Editing an antibody Fv against a bacterial DUF6915 family protein

The target, a DUF6915 family protein or one domain of it: MHTFKHAVSSAKRFGGNPQDYQEIHNWFDASKEFFADFRHRALRHHSQGIFEAERIFGITIINSEGKDVPVRYIGEQHVREDCGGFIPTVSDWLRHIRREHWMSKGYEL

The starting Fv, with its heavy chain (HC) and light chain (LC) each numbered sequentially: VH: EVQLQESGTELVKPGASVKISCKASGYTYTKDLVHWVKQRPEQGLEWIGYINRETGETKYNEKFKVKATLTADQSSSTAYMQLNSLTSEDSAVYFCKRAVIGYGNLEYWGQGTTLTVSS VL: DIELTQSPSSLSASLGGKVTITCKASQDIDNYLGWYQHKPGKGPRLLIHYASLLAPGIPSRFRGSGSGRDYSFSISNLEGGDIATYYCLQTEDGGTFGGGTKLEIK

Predicted starting complex, target first:
Amino acid sequence: MHTFKHAVSSAKRFGGNPQDYQEIHNWFDASKEFFADFRHRALRHHSQGIFEAERIFGITIINSEGKDVPVRYIGEQHVREDCGGFIPTVSDWLRHIRREHWMSKGYEL
Amino acid sequence: EVQLQESGTELVKPGASVKISCKASGYTYTKDLVHWVKQRPEQGLEWIGYINRETGETKYNEKFKVKATLTADQSSSTAYMQLNSLTSEDSAVYFCKRAVIGYGNLEYWGQGTTLTVSS
Amino acid sequence: DIELTQSPSSLSASLGGKVTITCKASQDIDNYLGWYQHKPGKGPRLLIHYASLLAPGIPSRFRGSGSGRDYSFSISNLEGGDIATYYCLQTEDGGTFGGGTKLEIK
Repeated sequence: MHTFKHAVSSAKRFGGNPQDYQEIHNWFDASKEFFADFRHRALRHHSQGIFEAERIFGITIINSEGKDVPVRYIGEQHVREDCGGFIPTVSDWLRHIRREHWMSKGYEL
Repeated sequence: EVQLQESGTELVKPGASVKISCKASGYTYTKDLVHWVKQRPEQGLEWIGYINRETGETKYNEKFKVKATLTADQSSSTAYMQLNSLTSEDSAVYFCKRAVIGYGNLEYWGQGTTLTVSS
Repeated sequence: DIELTQSPSSLSASLGGKVTITCKASQDIDNYLGWYQHKPGKGPRLLIHYASLLAPGIPSRFRGSGSGRDYSFSISNLEGGDIATYYCLQTEDGGTFGGGTKLEIK
């Protein structure tokens, strides 16, 4: 989903204007600069990415209606809209990663 | 450092109008809401309304819808409240508050404007 | 318009004690409620936002809670600097202040 469509969706849900939410949605999809396909979402589309959004933007933001909207709810909305209604963990994204010999240096047992 | 400078002390006669200002300095945000709040000792705090400084959109407490007019000047980082048809009930301290849109804990208060309406 | 009924209108308490103030809304305000401290000669000070979140620099002895229509605010380990009037403010629809609570410390 395009970031502006996420921002419009946030405004419908929480009030205010799409521009109030645009920077948060841009942040979730900024990894598109590294990957041309859906795999870029493994970098930020998960529960840890939502917590990182709180660290970057604050626990809440004030929208153009003066409401103090939780950033977690905005992040959950973005991730659910892109991930079929689910919020994966980092482990969910890594679950099927194929083990390669270089991955486990320092973790041999 | 962000500072909000309000008009200070205003002494006016009944029936007149007054325009109170709220100017920010040290402030780089272009998207904010400017709220206005009335304070009288026995009545506490009353919310008057806000203006979105970027869009000019306003929202008023119904009690103040006729009494107050909110405007803003984007180029000077200044917001205004005009109070019309002044009576002794309008004698109060008036605060401006700026709330930065997109930041949940960034709000700033002016020092207050003391308005005295007397003959 | 949304009304806020704040109780009590005044409190008297001892240093080191605890006080609790309540704020009841005329309708569900979905945690869009803040708590403010106001001292004479100064602008109001935000203590709690989104019903329960501490504003920056506010010590954890200030606490907010509640949901829906019913909200609570407390101050623990009262200090002389806590002498003030306290207000709730809803921002679900425009804004509305509660009637205020004047706190005195014996």

Every structure and outcome here is a computed prediction, not a measurement.

1. Do HC Ala99Glu, LC Tyr32Phe and LC Tyr50Arg bring a gain, a loss or no change in binding? A large predicted loss. In the starting design, HC Ala99 rests on target Ile62, LC Tyr32 on target Lys67 and Asp68, and LC Tyr50 on target Thr60, Asp68 and Pro70. Losing the LC Tyr50 ring may remove useful packing, but the variant cannot be placed reliably, so the cause is uncertain.

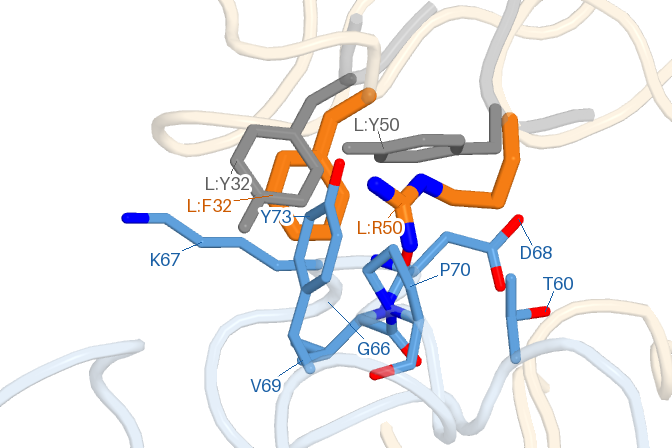
LC Tyr50Arg and Tyr32Phe are overlaid on the earlier pose, with old side chains gray, new ones orange and target residues, including Lys67, Asp68 and Pro70, blue. Each close-up shows one of several predicted models, with close polar atoms joined by dashes; the text goes by what most predictions agree on, which may be fewer bonds.

2. Is it true that HC Val100Tyr, HC Tyr103Trp and LC Tyr50Phe impair recognition? Yes, predicted recognition suffers. HC Tyr100 still only grazes target Ile62, while HC Trp103 reaches target Phe57. LC Phe50 keeps the backbone hydrogen bond to target Asp68 but trades target Thr60 for Tyr73. The missing hydroxyl may matter, though these contacts do not clearly explain the decline.

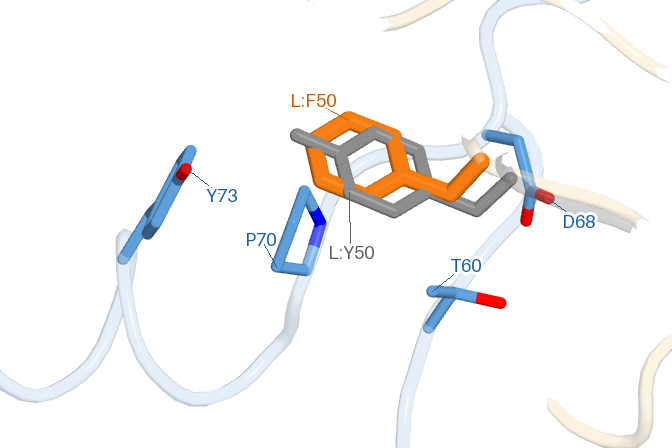
LC Tyr50Phe is shown beside target Thr60, Asp68, Pro70 and Tyr73.

3. After LC Tyr32Lys, Tyr50Arg and Leu53Trp, does the antibody bind more or less avidly? Far less, by prediction, with no dependable pose. Flexible, positive side chains replace the rings around target Lys67 and Asp68, and a bulky ring replaces the leucine on target Ile59. Positive charge near target Asp68 apparently cannot make up for the disturbed packing.

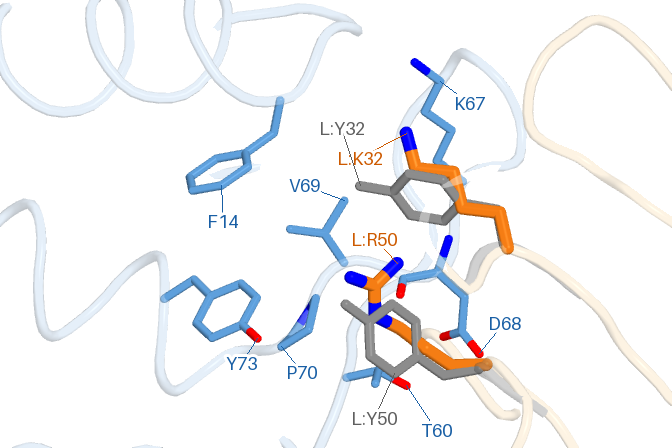
LC Tyr50Arg and Tyr32Lys are overlaid on the earlier pose near target Lys67, Asp68 and Pro70.

4. Are HC Tyr50Ser, Tyr103Phe and Gly104Asp beneficial, detrimental or neutral? Strongly detrimental in the prediction, which leaves the complex unresolved. Before the edits, HC Tyr50 lies against target Glu65, and HC Gly104 hydrogen-bonds to target Thr60, backbone to backbone. Serine offers less packing surface, and aspartate may strain the loop or repel target Asp68.

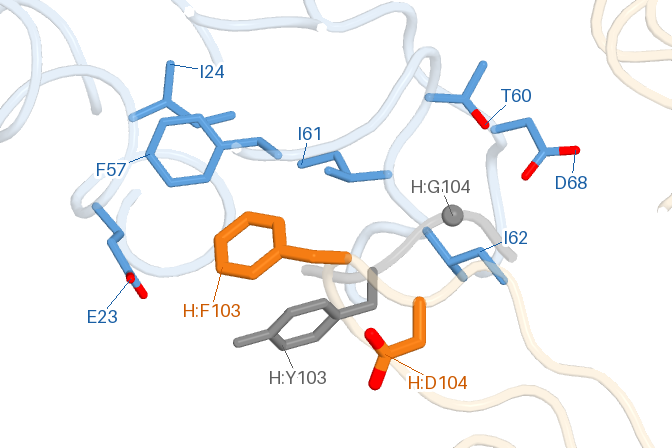
HC Tyr103Phe and Gly104Asp appear with target Phe57, Thr60, Ile62 and Asp68.

5. Does HC Ile101Asn alone count as a gain, a loss or neutral? A large loss in modelled binding, with no trustworthy placement. This CDR-H3 isoleucine nestles against target Asp20, Asn63 and Ser64. Those neighbours are polar, yet a polar side chain of similar size is a poor substitute, suggesting that the site depends on isoleucine's shape and nonpolar surface.

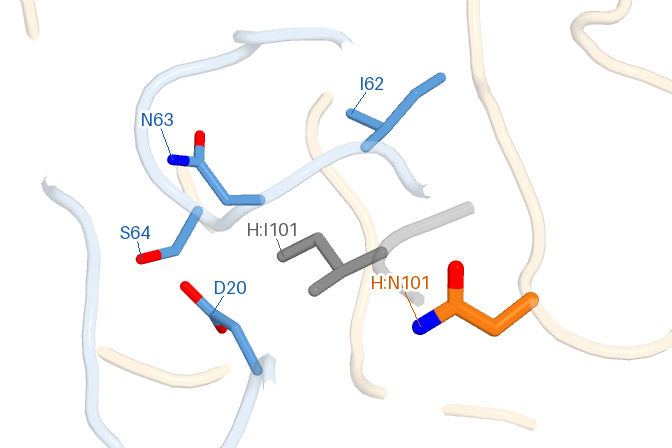
HC Ile101Asn is overlaid on the earlier pose beside target Asp20, Asn63 and Ser64.

6. Would HC Glu107Arg impair recognition of the target? No, predicted recognition improves, and the variant becomes the current lead. The CDR-H3 glutamate has no lasting target contact, whereas arginine forms a salt bridge with target Asp68, hydrogen-bonds to target Thr60 and leans on target Ile62. The complementary charge probably helps, even though LC His49 loses its hydrogen bond to that aspartate.

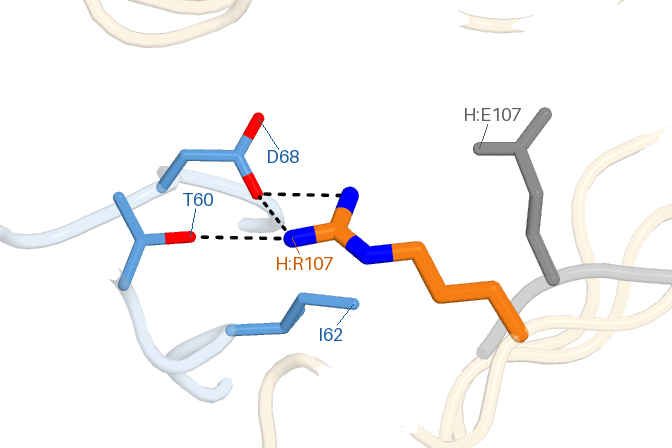
HC Glu107Arg is shown with target Thr60, Ile62 and Asp68.

7. With HC Lys31Arg, Ala99Glu and Leu106Lys, is binding more or less avid? More avid, as computed, and all three edits carry forward. In CDR-H1, HC Arg31 meets target Gln19 and forms a salt bridge with target Asp20, where lysine made no steady contact. HC Glu99 stays on target Ile62, which HC Lys106 merely brushes, while HC Gly104 loses its backbone bonds to the target. The salt bridge is a plausible contributor, but is not tested alone.

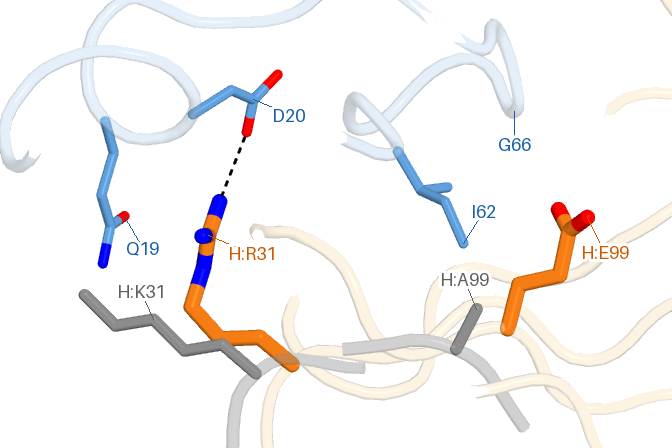
HC Ala99Glu and Lys31Arg appear with target Gln19, Asp20 and Ile62.

8. Which describes HC Gly102Trp, HC Arg107His and LC Leu53Val: beneficial, detrimental or neutral? Severely detrimental, by prediction, and no reliable pose emerges. Tryptophan may crowd the spot where HC Gly102 bonds to the backbone of target Ile62. Histidine, shorter and mostly uncharged, is unlikely to keep the salt bridge to target Asp68, and valine has less reach toward target Ile59.

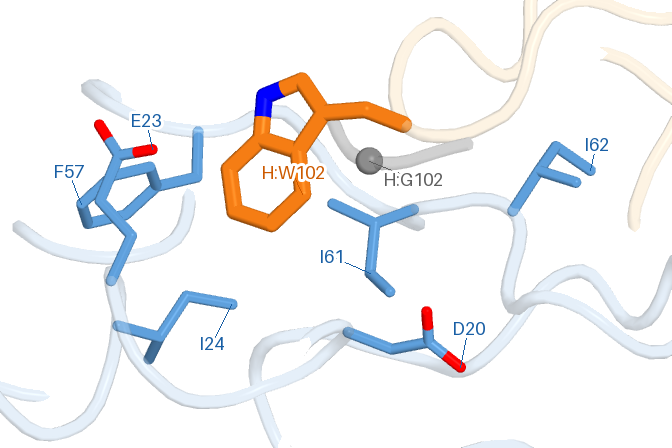
HC Gly102Trp is shown among target Asp20, Glu23, Ile24, Phe57 and Ile62.

9. Do HC Gly102Ser, HC Gly104Tyr and LC Ser52Glu add up to a gain, a loss or neither? A predicted gain, and all three join the current lead. HC Ser102 keeps the backbone bond to target Ile62 and adds a hydrogen bond to the backbone of target Asp20. HC Tyr104 spreads over target Gly58, Ile59 and Thr60, offering surface that glycine lacks. HC Tyr103 exchanges its packing for a backbone bond to target Ile62. LC Glu52 makes no steady contact, so the HC edits are the likelier contributors.

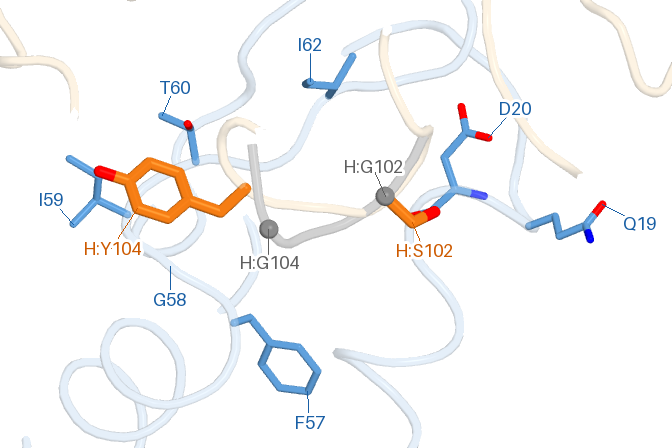
HC Gly102Ser and Gly104Tyr appear with target Asp20, Gly58, Ile59, Thr60 and Ile62.

10. Is it true that LC Leu54Phe harms recognition? No, predicted recognition stays about level, and the edit is not kept. Either side chain at this CDR-L2 position only skims target Ile59, so the larger ring probably has little to add or disturb.

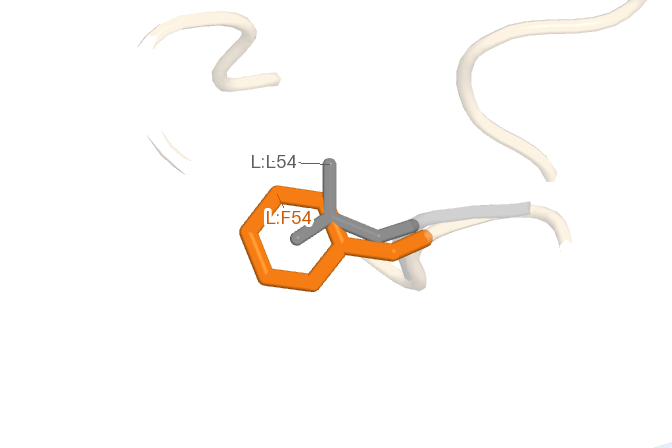
LC Leu54Phe is shown with no target residue close enough to draw.

11. After HC Leu33Asn, Glu99Tyr and Ser102Tyr, is the target held more or less tightly? Much less tightly, as modelled, and the pose becomes uncertain. In the current lead, HC Leu33 touches target Ser64, while HC Glu99 and Ser102 engage target Ile62. Large rings may crowd this close approach, and asparagine may not reproduce leucine's packing.

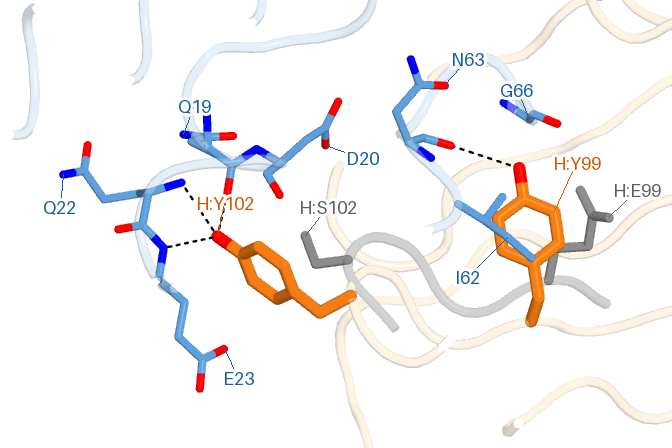
HC Ser102Tyr and Glu99Tyr are shown near target Asp20, Glu23, Ile62 and Gly66.

12. Are HC Tyr50Trp, HC Tyr104Leu and LC His49Ile helpful, harmful or neutral? Harmful to predicted binding. HC Trp50 still meets target Glu65, but HC Leu104 gives up the tyrosine's contact with target Gly58 through Thr60. In the framework, LC Ile49 stays against target Thr60 and Asp68 but cannot supply histidine's hydrogen bond to the threonine. Nonpolar bulk alone seems insufficient around this stretch.

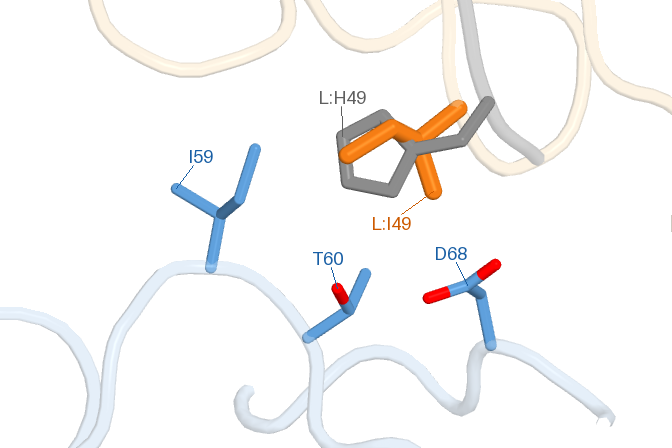
LC His49Ile appears beside target Ile59, Thr60 and Asp68.

13. Is the variant with HC Ser102Tyr, HC Tyr104Ile and LC Leu54Phe a gain, a loss or neutral? A large computed loss. HC Tyr102 hydrogen-bonds to target Glu23 and reaches target Ile24, Phe57 and Ile61, but serine's bond to target Asp20 disappears. HC Ile104 shifts to target Ile62, and HC Tyr103 loses its backbone bond there. Since LC Leu54Phe is about neutral alone, the HC edits probably cost more than their new contacts repay.

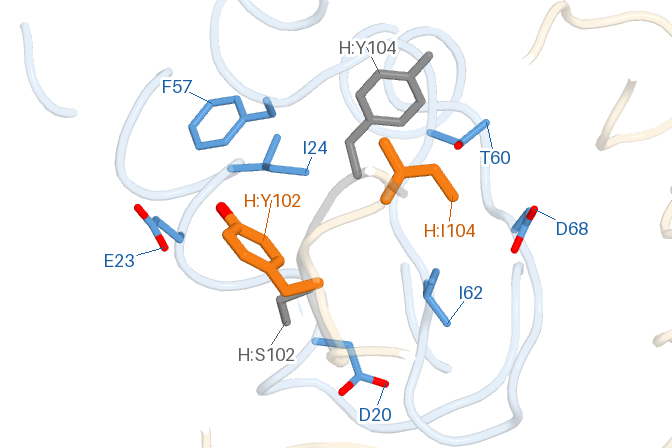
HC Ser102Tyr and Tyr104Ile appear with target Asp20, Glu23, Phe57 and Ile62.

14. Would HC Arg31Lys, Tyr104Asn and Lys106Pro weaken recognition? Yes, predicted recognition falls sharply. HC Lys31 keeps the positive charge yet loses the salt bridge to target Asp20. HC Asn104 bonds to the backbone of target Phe57 but lacks the ring's packing. HC Pro106 has no lasting target contact and may constrain the loop unfavorably.

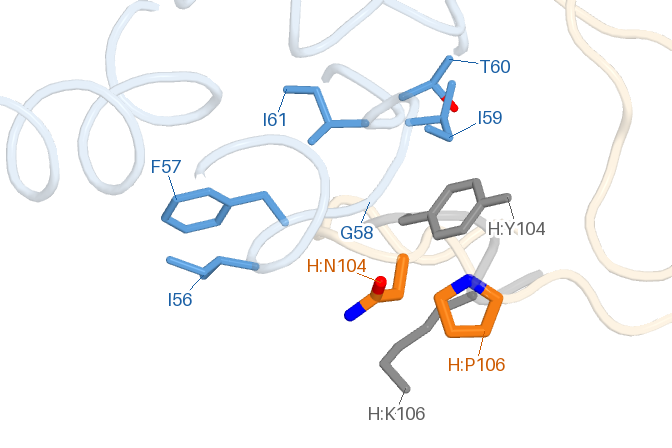
HC Tyr104Asn and Lys106Pro are shown near target Phe57, Gly58, Ile59 and Thr60.

15. Do HC Ser102Thr, LC Tyr32Thr and LC Tyr50His make binding more or less avid? Far less avid, by prediction, with no credible placement. In the current lead, LC Tyr32 covers target Lys67, and LC Tyr50 covers target Pro70 and Tyr73. Smaller side chains may leave gaps there, while threonine's extra methyl may crowd the serine's site beside target Asp20 and Ile62.

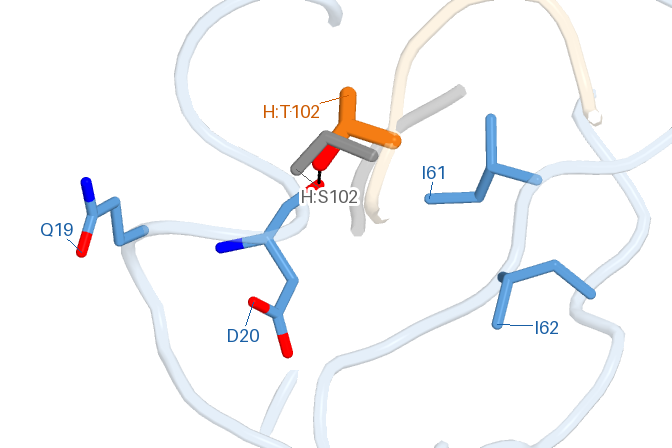
HC Ser102Thr is shown with target Gln19, Asp20, Ile61 and Ile62.

16. Should HC Tyr103Ile, LC Tyr50Val and LC Leu54Pro be called beneficial, detrimental or neutral? Detrimental, as modelled. HC Ile103 loses the backbone bond to target Ile62, suggesting that side chains can influence backbone pairing. LC Val50 touches target Asp68 and Pro70 but no longer target Tyr73, and LC His49 swaps its hydrogen bond from target Thr60 to Asp68. LC Pro54 remains peripheral.

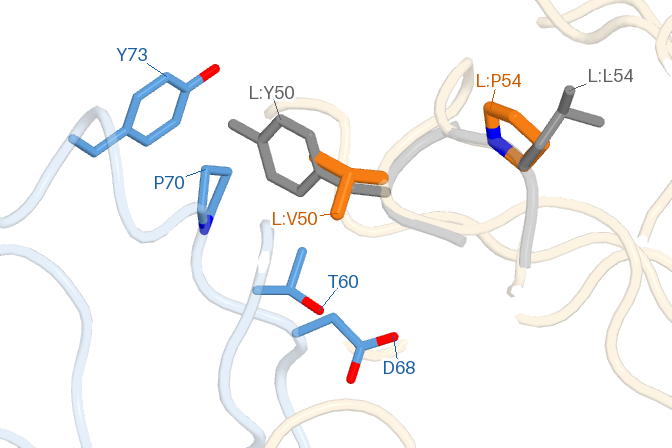
LC Tyr50Val and Leu54Pro appear with target Thr60, Asp68, Pro70 and Tyr73.

17. Do HC Arg31Ser, Glu54Thr and Glu99Thr yield a gain, a loss or no change? A large predicted loss. HC Ser31 forfeits arginine's contacts with target Gln19 and Asp20. HC Thr54 gives up only a faint touch on target Gln19, and HC Thr99 still rests on target Ile62. The missing salt bridge is the likeliest cause, although the edits are not separated.

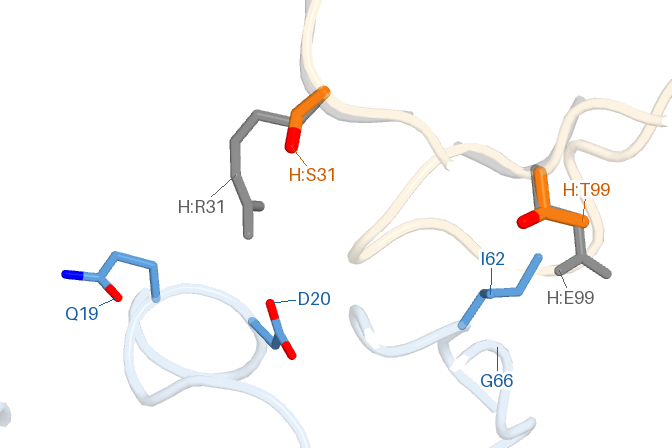
HC Glu99Thr and Arg31Ser are shown with target Gln19, Asp20 and Ile62.

18. Is it true that HC Val100Pro impairs recognition? Yes, the predicted damage is large, leaving no convincing pose. The valine hardly reaches target Ile62, so direct contact explains little. Proline restricts the backbone and removes its amide hydrogen, which may distort the CDR-H3 stretch that follows.

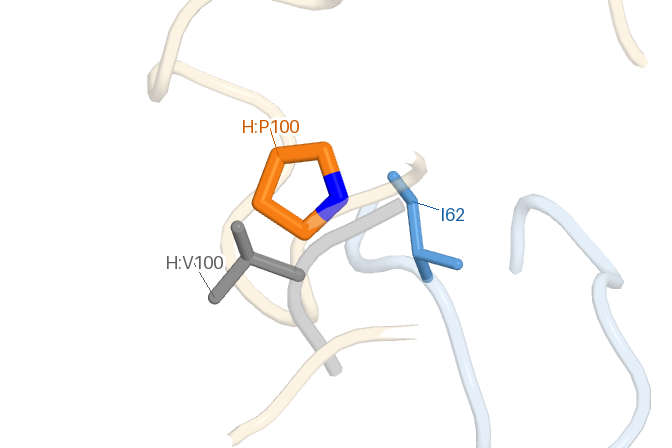
HC Val100Pro is overlaid on the earlier pose near target Ile62.

The best design comes from trial 9 and is predicted to bind far better than the start, with a confidently modelled interface. It carries HC Lys31Arg, Ala99Glu, Gly102Ser, Gly104Tyr, Leu106Lys and Glu107Arg, plus LC Ser52Glu.

Its sequence: VH: EVQLQESGTELVKPGASVKISCKASGYTYTRDLVHWVKQRPEQGLEWIGYINRETGETKYNEKFKVKATLTADQSSSTAYMQLNSLTSEDSAVYFCKREVISYYNKRYWGQGTTLTVSS VL: DIELTQSPSSLSASLGGKVTITCKASQDIDNYLGWYQHKPGKGPRLLIHYAELLAPGIPSRFRGSGSGRDYSFSISNLEGGDIATYYCLQTEDGGTFGGGTKLEIK

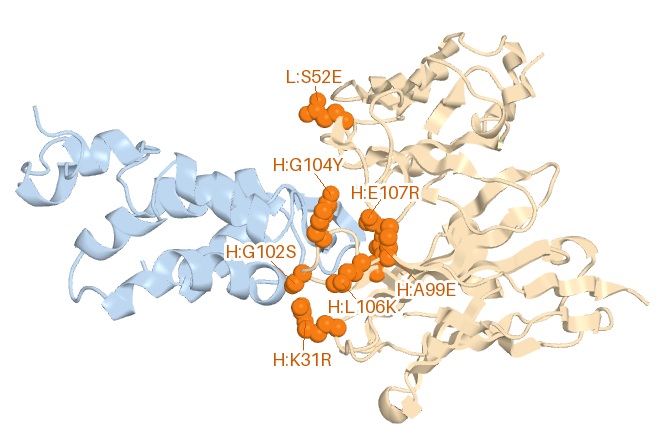
The whole final complex shows the target in pale blue, the binder in pale orange and side chains changed from the start as orange spheres.

The predictions favor a CDR-H3 that pairs its backbone with the target strand at Ile62. That loop does best with nonpolar HC Ile101, small, hydrogen-bonding HC Ser102, HC Tyr103 retained, and aromatic HC Tyr104 across target Gly58 through Thr60. They also favor arginines facing the target's aspartates: HC Arg31 at target Asp20 and HC Arg107 at target Asp68, the latter being the only improvement shown by a lone edit. On the light chain, the preferred designs keep the rings of LC Tyr32 and Tyr50 over target Lys67, Pro70 and Tyr73, with LC His49 bonded to target Thr60 and the unedited LC Glu92 paired with target Lys67.

The clearest things to avoid are proline at HC 100 and asparagine at HC 101. On the weaker evidence of combined edits, the predictions also disfavor bulky residues at HC 102, smaller replacements for HC Tyr104, and the loss of either arginine or either of those light-chain tyrosines.